Student: One arginine dominates the site I'm studying. It lies on a helix of a DUF892 family protein from an unclassified Azospirillum, and in the starting model it meets two aspartates and a tryptophan of an antibody Fv. These are the sequences, numbered sequentially along each chain.
Target: MTELEYLNRHHEVTETYIGLARLRLQEGLPGEAGRLLDHCCQKLNELREERMGPELTAKAKAAGLIA
Starting design, VH and VL: VH: EVQLVESGGGLVQPGGSLRLSCAASGYTSDYYAINWVRQAPGKGLEWVGDIEPLVDATNYNQNFKDRFTISRDKSKNTAYLQMNSLRAEDTAVYYCARGAKTSGGVAYFAYWGQGTLVTVSS VL: DIQMTQSPSSLSASVGDRVTITCRASESISEGGRNYLNWFQQKPGKAPKLLIYSGSNLQSGVPSRFSGSGSGTDFTLTISSLQPEDFATYYCHQNYSSEDAFGQGTKVEIK

Predicted structure:
């Protein structure tokens, strides 16, 4: 994955999930907002691992730098 | 007016699988999550999980996330609960439910289906 | 996760009585002046029915004898004058945290 592809996908995930979470908060649905934010974090973690590749991801996890 | 109808319940052996459906009908311009809630005979209500329709994000009660999968078919306005590795304690009526928009927010779980019975027995 | 405890587990009352059911959350489910607590009625063989949302808002079509109050961890459902059709089990529910939770239920029996 190229740097530009990573940055574009990162922006898309944050904008989509944070936008929806803010809407759910405005509607009085904090549980649903929290679940959307958890998905945002999960998607961004997956994207980071895809960018880093399996070897670097394993090293970072063993060193405690990522979960 | 939104109407929810569950289907797909029945008798299944331990270790078996079953897929429940929640068909939604009626007009709405809002897009609130479809939730699954179950109730074992003589017991209380237990939230199973939901699906957020705009991003198809699924969420689960921790006790179910390895055995149950929630999905949706937008073209049929239907949500599904796929249940695998069924156990006797999964015997329950399964409901789907969702909120309704009001002038002051959301009436949480304003719409419920009639429920569908799943019996897990040898 | 937030545990919801109802009291009493059951009660028996006469038509016309004032009935009070309490619900306690293991941690606050109130924020920004909002209460993320809902009340449901369930009759045998039927799906639950929403009575009160956001702590005190009466759902459309629900009789005005039902009311909700409280904040923080302590909430109350009140039936001001019990009617024969109010024989049911009542559940509180929170939608504050990322995992929804129901109370264990309160069965109301008419004498």
């Amino acid at each position: 994955m190229t740097e530009l592809e990573y940055l574009n996908r990162h922006h898309e995930v944050t904008e989509t999930y944070i936008g929806l979470a803010r809407l759910r908060l405005q509607e009085g649905l904090p549980g649903e907002a929290g679940r959307l934010l958890d998905h945002c974090c999960q998607k961004l973690n997956e994207l980071r691992e895809e960018r880093m590749g399996p070897e670097l991801t394993a090293k970072a996890k063993a060193a405690g730098l990522i979960a | 007016e939104v109407q929810l109808v569950e289907s797909g319940g029945g008798l299944v052996q331990p270790g078996g699988s079953l897929r429940l459906s929640c068909a939604a009908s009626g007009y709405t311009s809002d897009y609130y999550a479809i939730n699954w809630v179950r109730q074992a005979p003589g017991k209380g209500l237990e939230w199973v999980g939901d699906i957020e329709p705009l991003v198809d994000a699924t969420n689960y009660n921790q006790n179910f996330k390895d055995r149950f999968t929630i999905s949706r078919d937008k073209s049929k306005n239907t949500a599904y609960l796929q249940m695998n590795s069924l156990r006797a304690e999964d015997t329950a009526v399964y409901y789907c439910a969702r909120g309704a928009k009001t002038s002051g927010g959301v009436a949480y779980f304003a719409y419920w289906g009639q429920g569908t019975l799943v019996t897990v027995s040898s | 996760d937030i545990q919801m405890t109802q009291s009493p587990s059951s009660l028996s009352a006469s038509v016309g009585d004032r009935v009070t059911i309490t619900c306690r959350a293991s941690e606050s489910i109130s924020e920004g002046g909002r209460n993320y607590l809902n009340w449901f009625q369930q009759k045998p063989g039927k799906a639950p029915k929403l009575l009160i949302y956001s702590g005190s808002n009466l759902q459309s079509g629900v009789p005005s004898r039902f009311s909700g109050s409280g904040s923080g961890t302590d909430f109350t459902l009140t039936i001001s004058s019990l009617q024969p059709e109010d024989f049911a089990t009542y559940y509180c529910h929170q939608n504050y945290s990322s995992e929804d939770a129901f109370g264990q239920g309160t069965k109301v029996e008419i004498k």
Which residues are those, and how is any change to them judged?

Tutor: The arginine is target Arg35. VH Asp50 and VL Asp100 form salt bridges with it, and VH Trp47 rests against it. Nearby are target Glu32, Asp38 and His39, while Gly28 and Leu29 form a loop between two helices. Structures and outcomes here are all computed, from models and interface scores; none of it has been measured.

Student: Start with VL Ser98, in CDR-L3, whose backbone hydrogen-bonds to target Arg35. Should Ser98→Lys be considered a gain-of-binding variant?

Tutor: Yes, it is predicted to gain binding, and it becomes the incumbent. Serine offers only that backbone bond. Lysine keeps it, lies against target Gly34, Arg35 and Asp38, and forms a salt bridge with Asp38. The likely reason is charge: a positive side chain now has a negative partner.

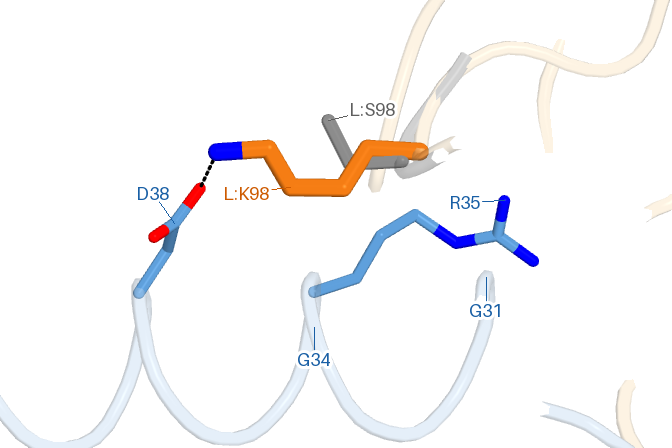
VL Ser98→Lys, with the old side chain in gray, the new one in orange and target residues Gly31, Gly34, Arg35 and Asp38 in blue. Each close-up shows one of several predicted models, with close polar atoms joined by dashes; the description keeps to bonds found in a majority of the models.

Student: Next is VH Ala57, in CDR-H2, which touches target His39. Would you be able to tell me whether Ala57→Ser damages the interface between this binder and the target?

Tutor: Yes, binding likely suffers, by prediction, so the incumbent keeps Ala57. Both side chains are small, and both touch His39. Serine adds a polar hydroxyl without any new listed partner, which may carry a cost, but the contacts themselves don't explain the result.

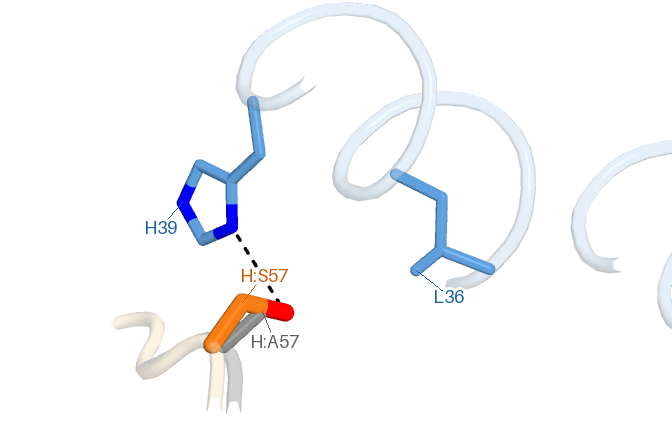
VH Ala57→Ser, shown with target residues Leu36 and His39.

Student: Now two mutations together, both in CDR-H2: VH Glu52→Phe and VH Asn59→Ser. Glu52 has a salt bridge with target Arg24 and touches Leu36; Asn59 touches Arg35 and hydrogen-bonds to His39. Does the pair impair binding of this binder to the target?

Tutor: No, it improves predicted binding, and the pair joins Lys98 in the incumbent. Phe52 gives up the salt bridge but lies against target Glu32, Arg35 and Leu36. Ser59 keeps both of asparagine's contacts. VH Tyr31 also gains contact and a hydrogen bond with Arg24. One plausible reason is that Glu52 sat near the like-charged Glu32 in the starting model, and phenylalanine removes that negative charge. Still, the two mutations were not tested apart, so neither can claim the gain.

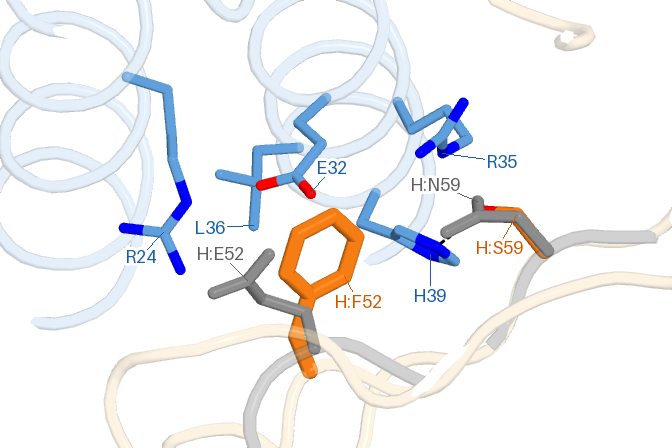
VH Glu52→Phe and Asn59→Ser, shown with target residues Arg24, Glu32, Arg35, Leu36 and His39.

Student: Back to the arginine. VL Asp100, in CDR-L3, forms a salt bridge with target Arg35. Would the Asp100→Tyr variant bind the target less well than the incumbent?

Tutor: Yes, less well, according to the prediction, so Asp100 stays. Tyr100 still touches Arg35 and hydrogen-bonds to it, but the salt bridge is gone. Around it, VL Asn95 loses its hydrogen bonds to Gly28 and Gly31, and VL Lys98 loses its packing against Asp38. VH Tyr108 gains a hydrogen bond to Glu32, evidently not enough to compensate. The simplest inference is that Arg35 favors a negative charge here over a neutral ring.

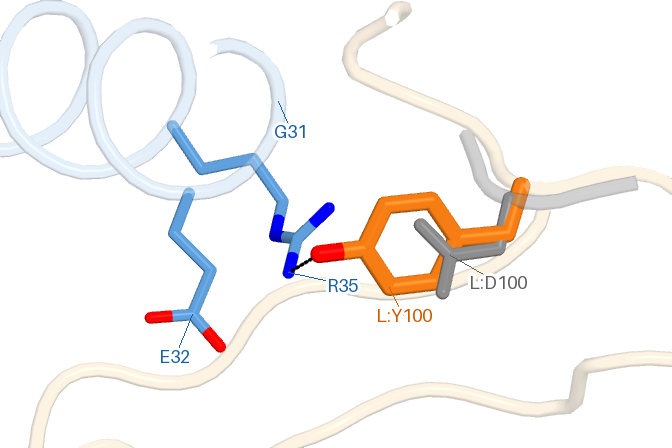
VL Asp100→Tyr, shown with target residues Gly31, Glu32 and Arg35.

Student: VL Asn95 is also in CDR-L3. Its side chain hydrogen-bonds to the backbone of target Gly28, and its backbone pairs with that of Gly31. Should Asn95→Tyr be considered a gain-of-binding variant?

Tutor: No, predicted binding is neutral, and the incumbent is unchanged. Tyrosine loses the bond to Gly28 but gains contact with target Leu29, and the backbone pairing with Gly31 survives. A reasonable reading is that the new nonpolar contact roughly pays for the lost polar one.

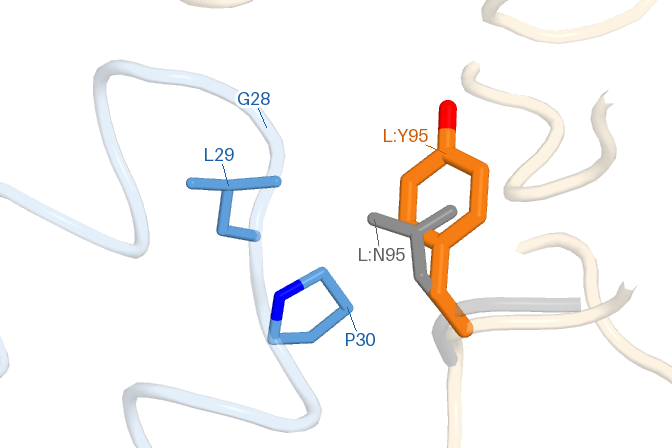
VL Asn95→Tyr, shown with target residues Gly28, Leu29 and Pro30.

Student: At the same position, aspartate is nearly the size of asparagine but carries a negative charge. Would you be able to tell me whether Asn95→Asp damages the interface between this binder and the target?

Tutor: Yes, binding likely suffers in the prediction, so Asn95 remains. Asp95 loses both the bond to Gly28 and the pairing with Gly31, keeping only faint contact with target Leu29, Pro30 and Gly31. VL Arg34 also loses a hydrogen bond to the backbone of Leu25, while VH Phe52 gains contact with Arg24. Since the size hardly changes, the added charge, which finds no positive partner on the target, is the likely culprit.

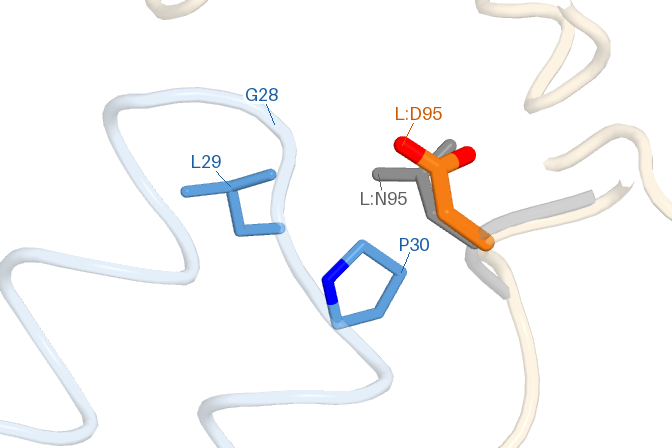
VL Asn95→Asp, shown with target residues Gly28, Leu29 and Pro30.

Student: Another pair: VH Val106→Asp in CDR-H3, and VL Lys98→Arg. Val106 lies against target Glu27 and Leu29, with a backbone pairing to Glu27. Does the pair impair binding of this binder to the target?

Tutor: Yes, predicted binding is impaired, and neither mutation is kept. Arg98 preserves all of lysine's listed contacts, including the salt bridge with Asp38. Asp106 keeps only its contact with Glu27. The neighboring VH Ala107 takes over the backbone pairing and touches Leu29, while VH Tyr108 loses its contacts with Leu29 and Glu32. Setting aspartate beside the like-charged Glu27 is a likely problem, but the pair was never separated.

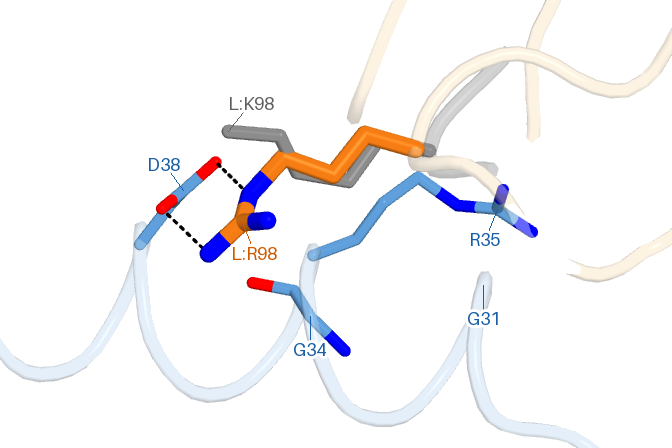
VL Lys98→Arg, shown with target residues Gly31, Gly34, Arg35 and Asp38.

Student: VH Tyr31, in CDR-H1, now lies against target Leu23, Arg24 and Glu27. Its side chain hydrogen-bonds to Arg24 and Glu27, and its backbone also bonds to Arg24. Would the Tyr31→Leu variant bind the target less well than the incumbent?

Tutor: Yes, less well, by prediction, and Tyr31 stays. Leu31 retains only the backbone bond to Arg24. Leucine is greasy enough for Leu23 but has no group to hydrogen-bond with the charged residues beside it, which probably explains the loss.

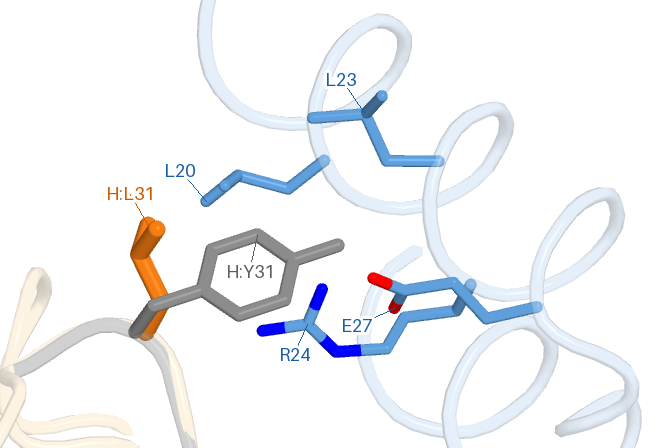
VH Tyr31→Leu, shown with target residues Leu20, Leu23, Arg24 and Glu27.

Student: What about removing that side chain altogether? Should Tyr31→Gly be considered a gain-of-binding variant?

Tutor: No, it is predicted to lose binding, so the incumbent stands. Again only the backbone bond to Arg24 remains. VH Tyr32 moves in to touch Arg24 and Glu27 and hydrogen-bonds to Glu27, but VH Leu54 loses its contact with target Leu20. The neighbor's new contacts seem not to replace what Tyr31 supplied.

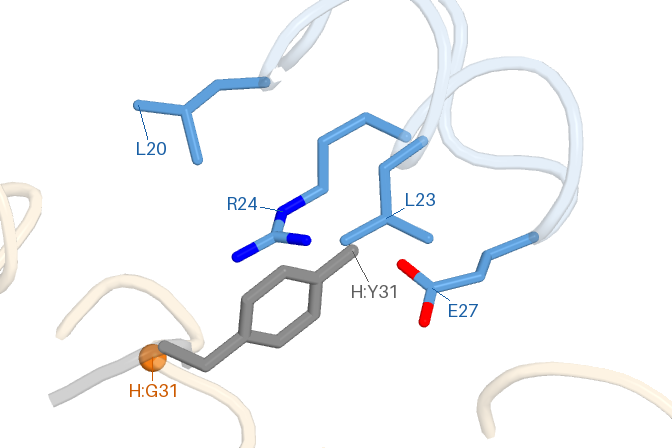
VH Tyr31→Gly, shown with target residues Leu20, Leu23, Arg24 and Glu27.

Student: Now that glycine comes with a second mutation: VH Tyr31→Gly and VL Lys98→Ser. Would you be able to tell me whether the two together damage the interface between this binder and the target?

Tutor: Yes, binding likely suffers, and the predicted drop is large; the incumbent keeps both original residues. Around position 31 the contacts change just as with glycine alone. Ser98 keeps its backbone bond to Arg35 but loses the salt bridge with Asp38 and the packing around it. Glycine alone gave a smaller drop, so the extra loss points to Lys98 still earning its place.

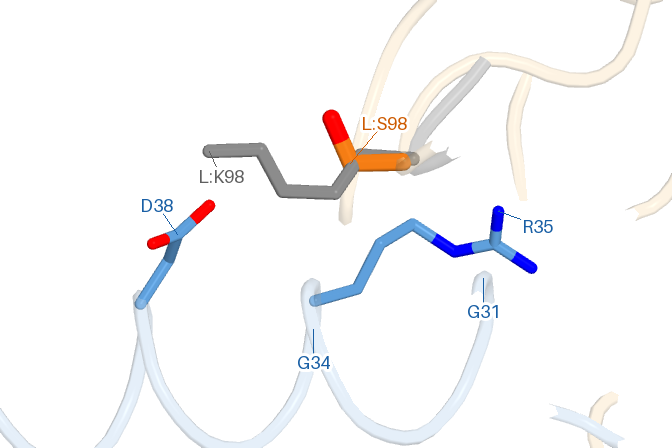
VL Lys98→Ser, shown with target residues Gly31, Gly34, Arg35 and Asp38.

Student: Two histidines next: VL Arg34→His in CDR-L1 and VL Asp100→His. Arg34's side chain hydrogen-bonds to the backbone of target Leu25 and Gln26. Does the pair impair binding of this binder to the target?

Tutor: Yes, predicted binding is impaired, and badly, so neither is carried forward. His34 has no steady contact with the target, and His100 only grazes Arg35, without the salt bridge. VL Asn95 loses its bonds to Gly28 and Gly31 too, though VH Tyr108 gains one to Glu32. Losing aspartate's negative charge opposite Arg35 probably contributes, but the shares of the two mutations can't be divided.

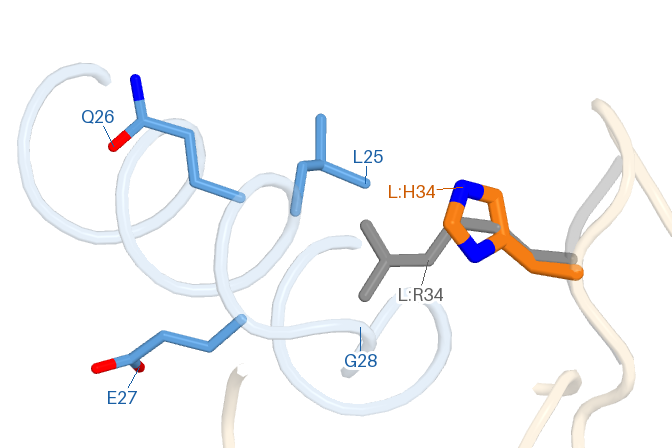
VL Arg34→His, shown with target residues Leu25, Gln26, Glu27 and Gly28.

Student: VH Tyr108, in CDR-H3, touches target Leu29 and Glu32. Would the Tyr108→Trp variant bind the target less well than the incumbent?

Tutor: Yes, less well, the prediction says, and Tyr108 stays. Tryptophan touches the same two residues, so the contacts don't account for the loss. Its greater bulk may fit poorly, but that is only a guess.

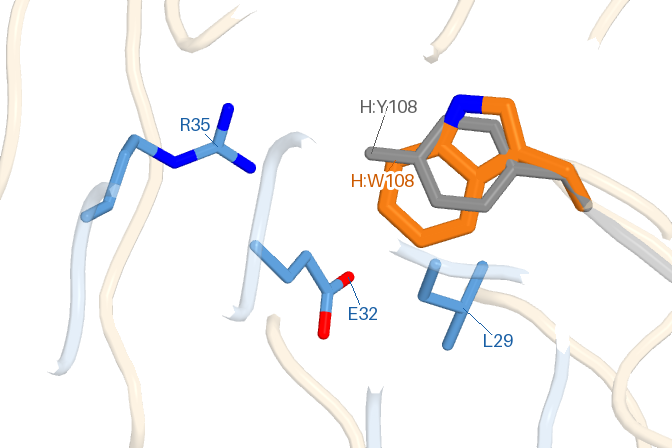
VH Tyr108→Trp, shown with target residues Leu29, Glu32 and Arg35.

Student: Another pair in VH: Tyr31→Lys and Ser59→Asp. Should this combination be considered a gain-of-binding variant?

Tutor: No, it is predicted to lose binding by a wide margin, and the incumbent is unchanged. Lys31 keeps contact with Leu23 and the backbone bond to Arg24, but loses everything with Glu27. Asp59 gains a salt bridge with Arg35 and contact with His39, while keeping its hydrogen bond to His39. Lysine near the like-charged Arg24 is a plausible cost, though the step doesn't isolate it.

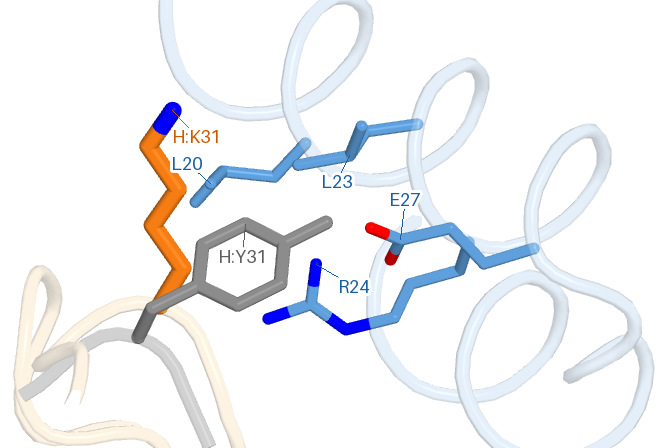
VH Tyr31→Lys, shown with target residues Leu20, Leu23, Arg24 and Glu27.

Student: VH Thr58, in CDR-H2, makes a backbone hydrogen bond to target His39. Would you be able to tell me whether Thr58→Ser damages the interface between this binder and the target?

Tutor: No, it likely benefits binding, by prediction, and Ser58 enters the incumbent. Oddly, the backbone bond disappears and Ser58 has only marginal contact with His39, while VH Phe52 gains contact with that histidine. Serine is slightly smaller than threonine, which may leave Phe52 more room, but the contacts give no firm explanation.

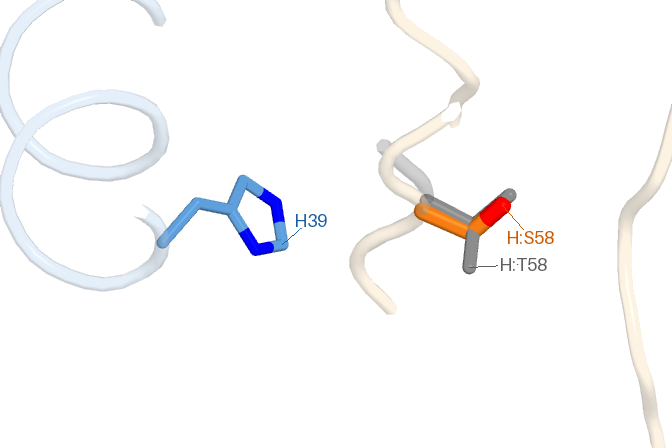
VH Thr58→Ser, shown with target residue His39.

Student: Two larger side chains in VH: Ala57→Tyr and Val106→Met. Does the pair impair binding of this binder to the target?

Tutor: Yes, predicted binding is impaired, severely, so both are dropped. Tyr57 still touches His39, and Met106 keeps valine's contacts with Glu27 and Leu29. The losses are elsewhere: Tyr31 comes away from Leu20 and Leu23, and Phe52 from His39. VH Lys101 gains a salt bridge with Glu27. Added bulk may disturb the neighbors, but which mutation is responsible remains open.

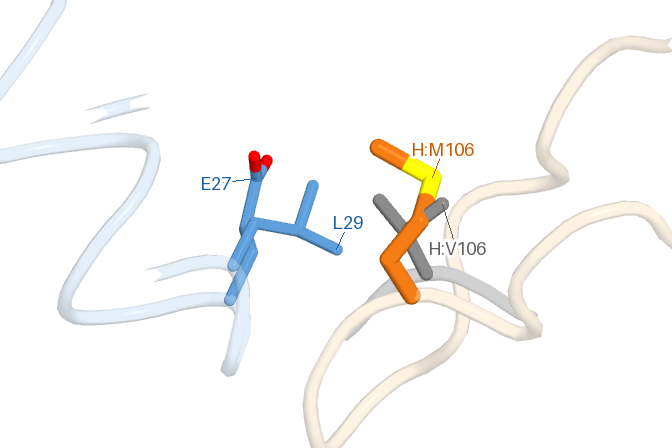
VH Val106→Met, shown with target residues Glu27 and Leu29.

Student: And VH Val55→Ile with VH Tyr108→Asn? Val55 touches target Tyr17, and Tyr108 now also hydrogen-bonds to Glu32 and Arg35. Would this variant bind the target less well than the incumbent?

Tutor: No, about as well, by prediction, so the incumbent is retained. Ile55 keeps the contact with Tyr17. Asn108 keeps Leu29 but loses Glu32 and Arg35, and VL Asn95 loses its bond to Gly28. Those losses would suggest a penalty; why none appears is unclear, though isoleucine's extra nonpolar surface could be offsetting one.

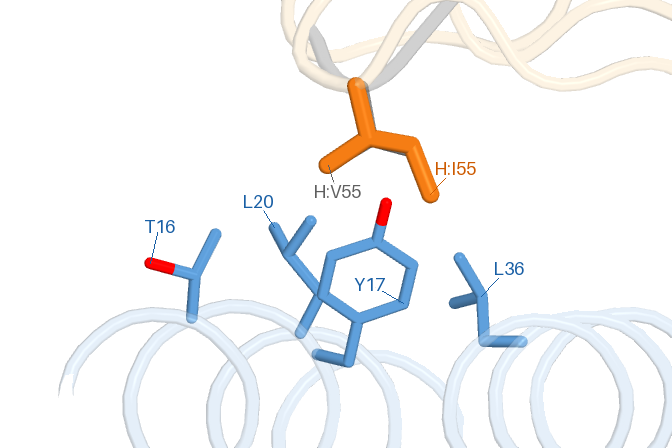
VH Val55→Ile, shown with target residues Thr16, Tyr17, Leu20 and Leu36.

Student: So which design comes out best overall?

Tutor: The one carrying VL Ser98→Lys and VH Glu52→Phe, Asn59→Ser and Thr58→Ser. It is predicted to bind far better than the starting design.
Final design, VH and VL: VH: EVQLVESGGGLVQPGGSLRLSCAASGYTSDYYAINWVRQAPGKGLEWVGDIFPLVDASSYNQNFKDRFTISRDKSKNTAYLQMNSLRAEDTAVYYCARGAKTSGGVAYFAYWGQGTLVTVSS VL: DIQMTQSPSSLSASVGDRVTITCRASESISEGGRNYLNWFQQKPGKAPKLLIYSGSNLQSGVPSRFSGSGSGTDFTLTISSLQPEDFATYYCHQNYSKEDAFGQGTKVEIK

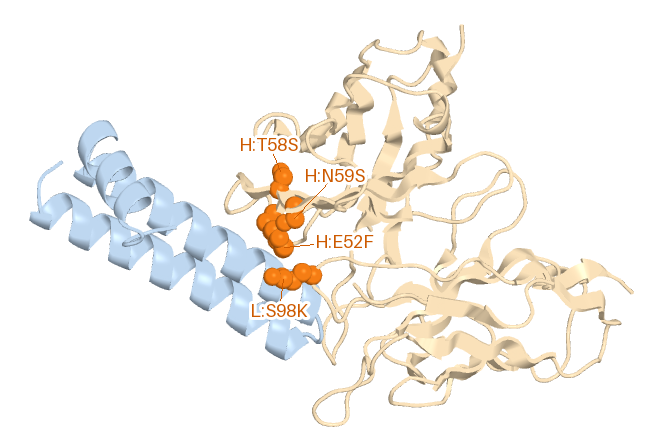
The whole final complex, with the target in pale blue, the binder in pale orange and the side chains that differ from the start as orange spheres.

Student: What does this target want from a binder, then?

Tutor: The predictions favor matching its charges. Opposite Arg35, keep aspartate at VL 100: tyrosine does worse, and histidine fails alongside another mutation. Near Asp38, VL 98 wants a positive side chain. Lysine is the supported choice; arginine keeps the contacts but was tried only beside Val106→Asp.

At VH 31, facing Leu23, Arg24 and Glu27, keep tyrosine, which combines an aromatic ring with a hydroxyl. Leucine and glycine both do worse, and lysine fails in a pair. In CDR-H2, phenylalanine at 52 with serine at 59 is favored as a pair, serine is favored at 58, and small, nonpolar alanine should stay at 57.

Around the Gly28–Leu29 loop, VL 95 accepts asparagine or tyrosine but not aspartate. At VH 108, avoid tryptophan; asparagine looks tolerable, though only together with isoleucine at 55. Valine at VH 106 and arginine at VL 34 are best left alone, with less certainty, because their replacements were tried only in pairs. Above all, avoid placing unpartnered negative charge near the loop or Glu27, and don't assume that a preserved contact means preserved binding.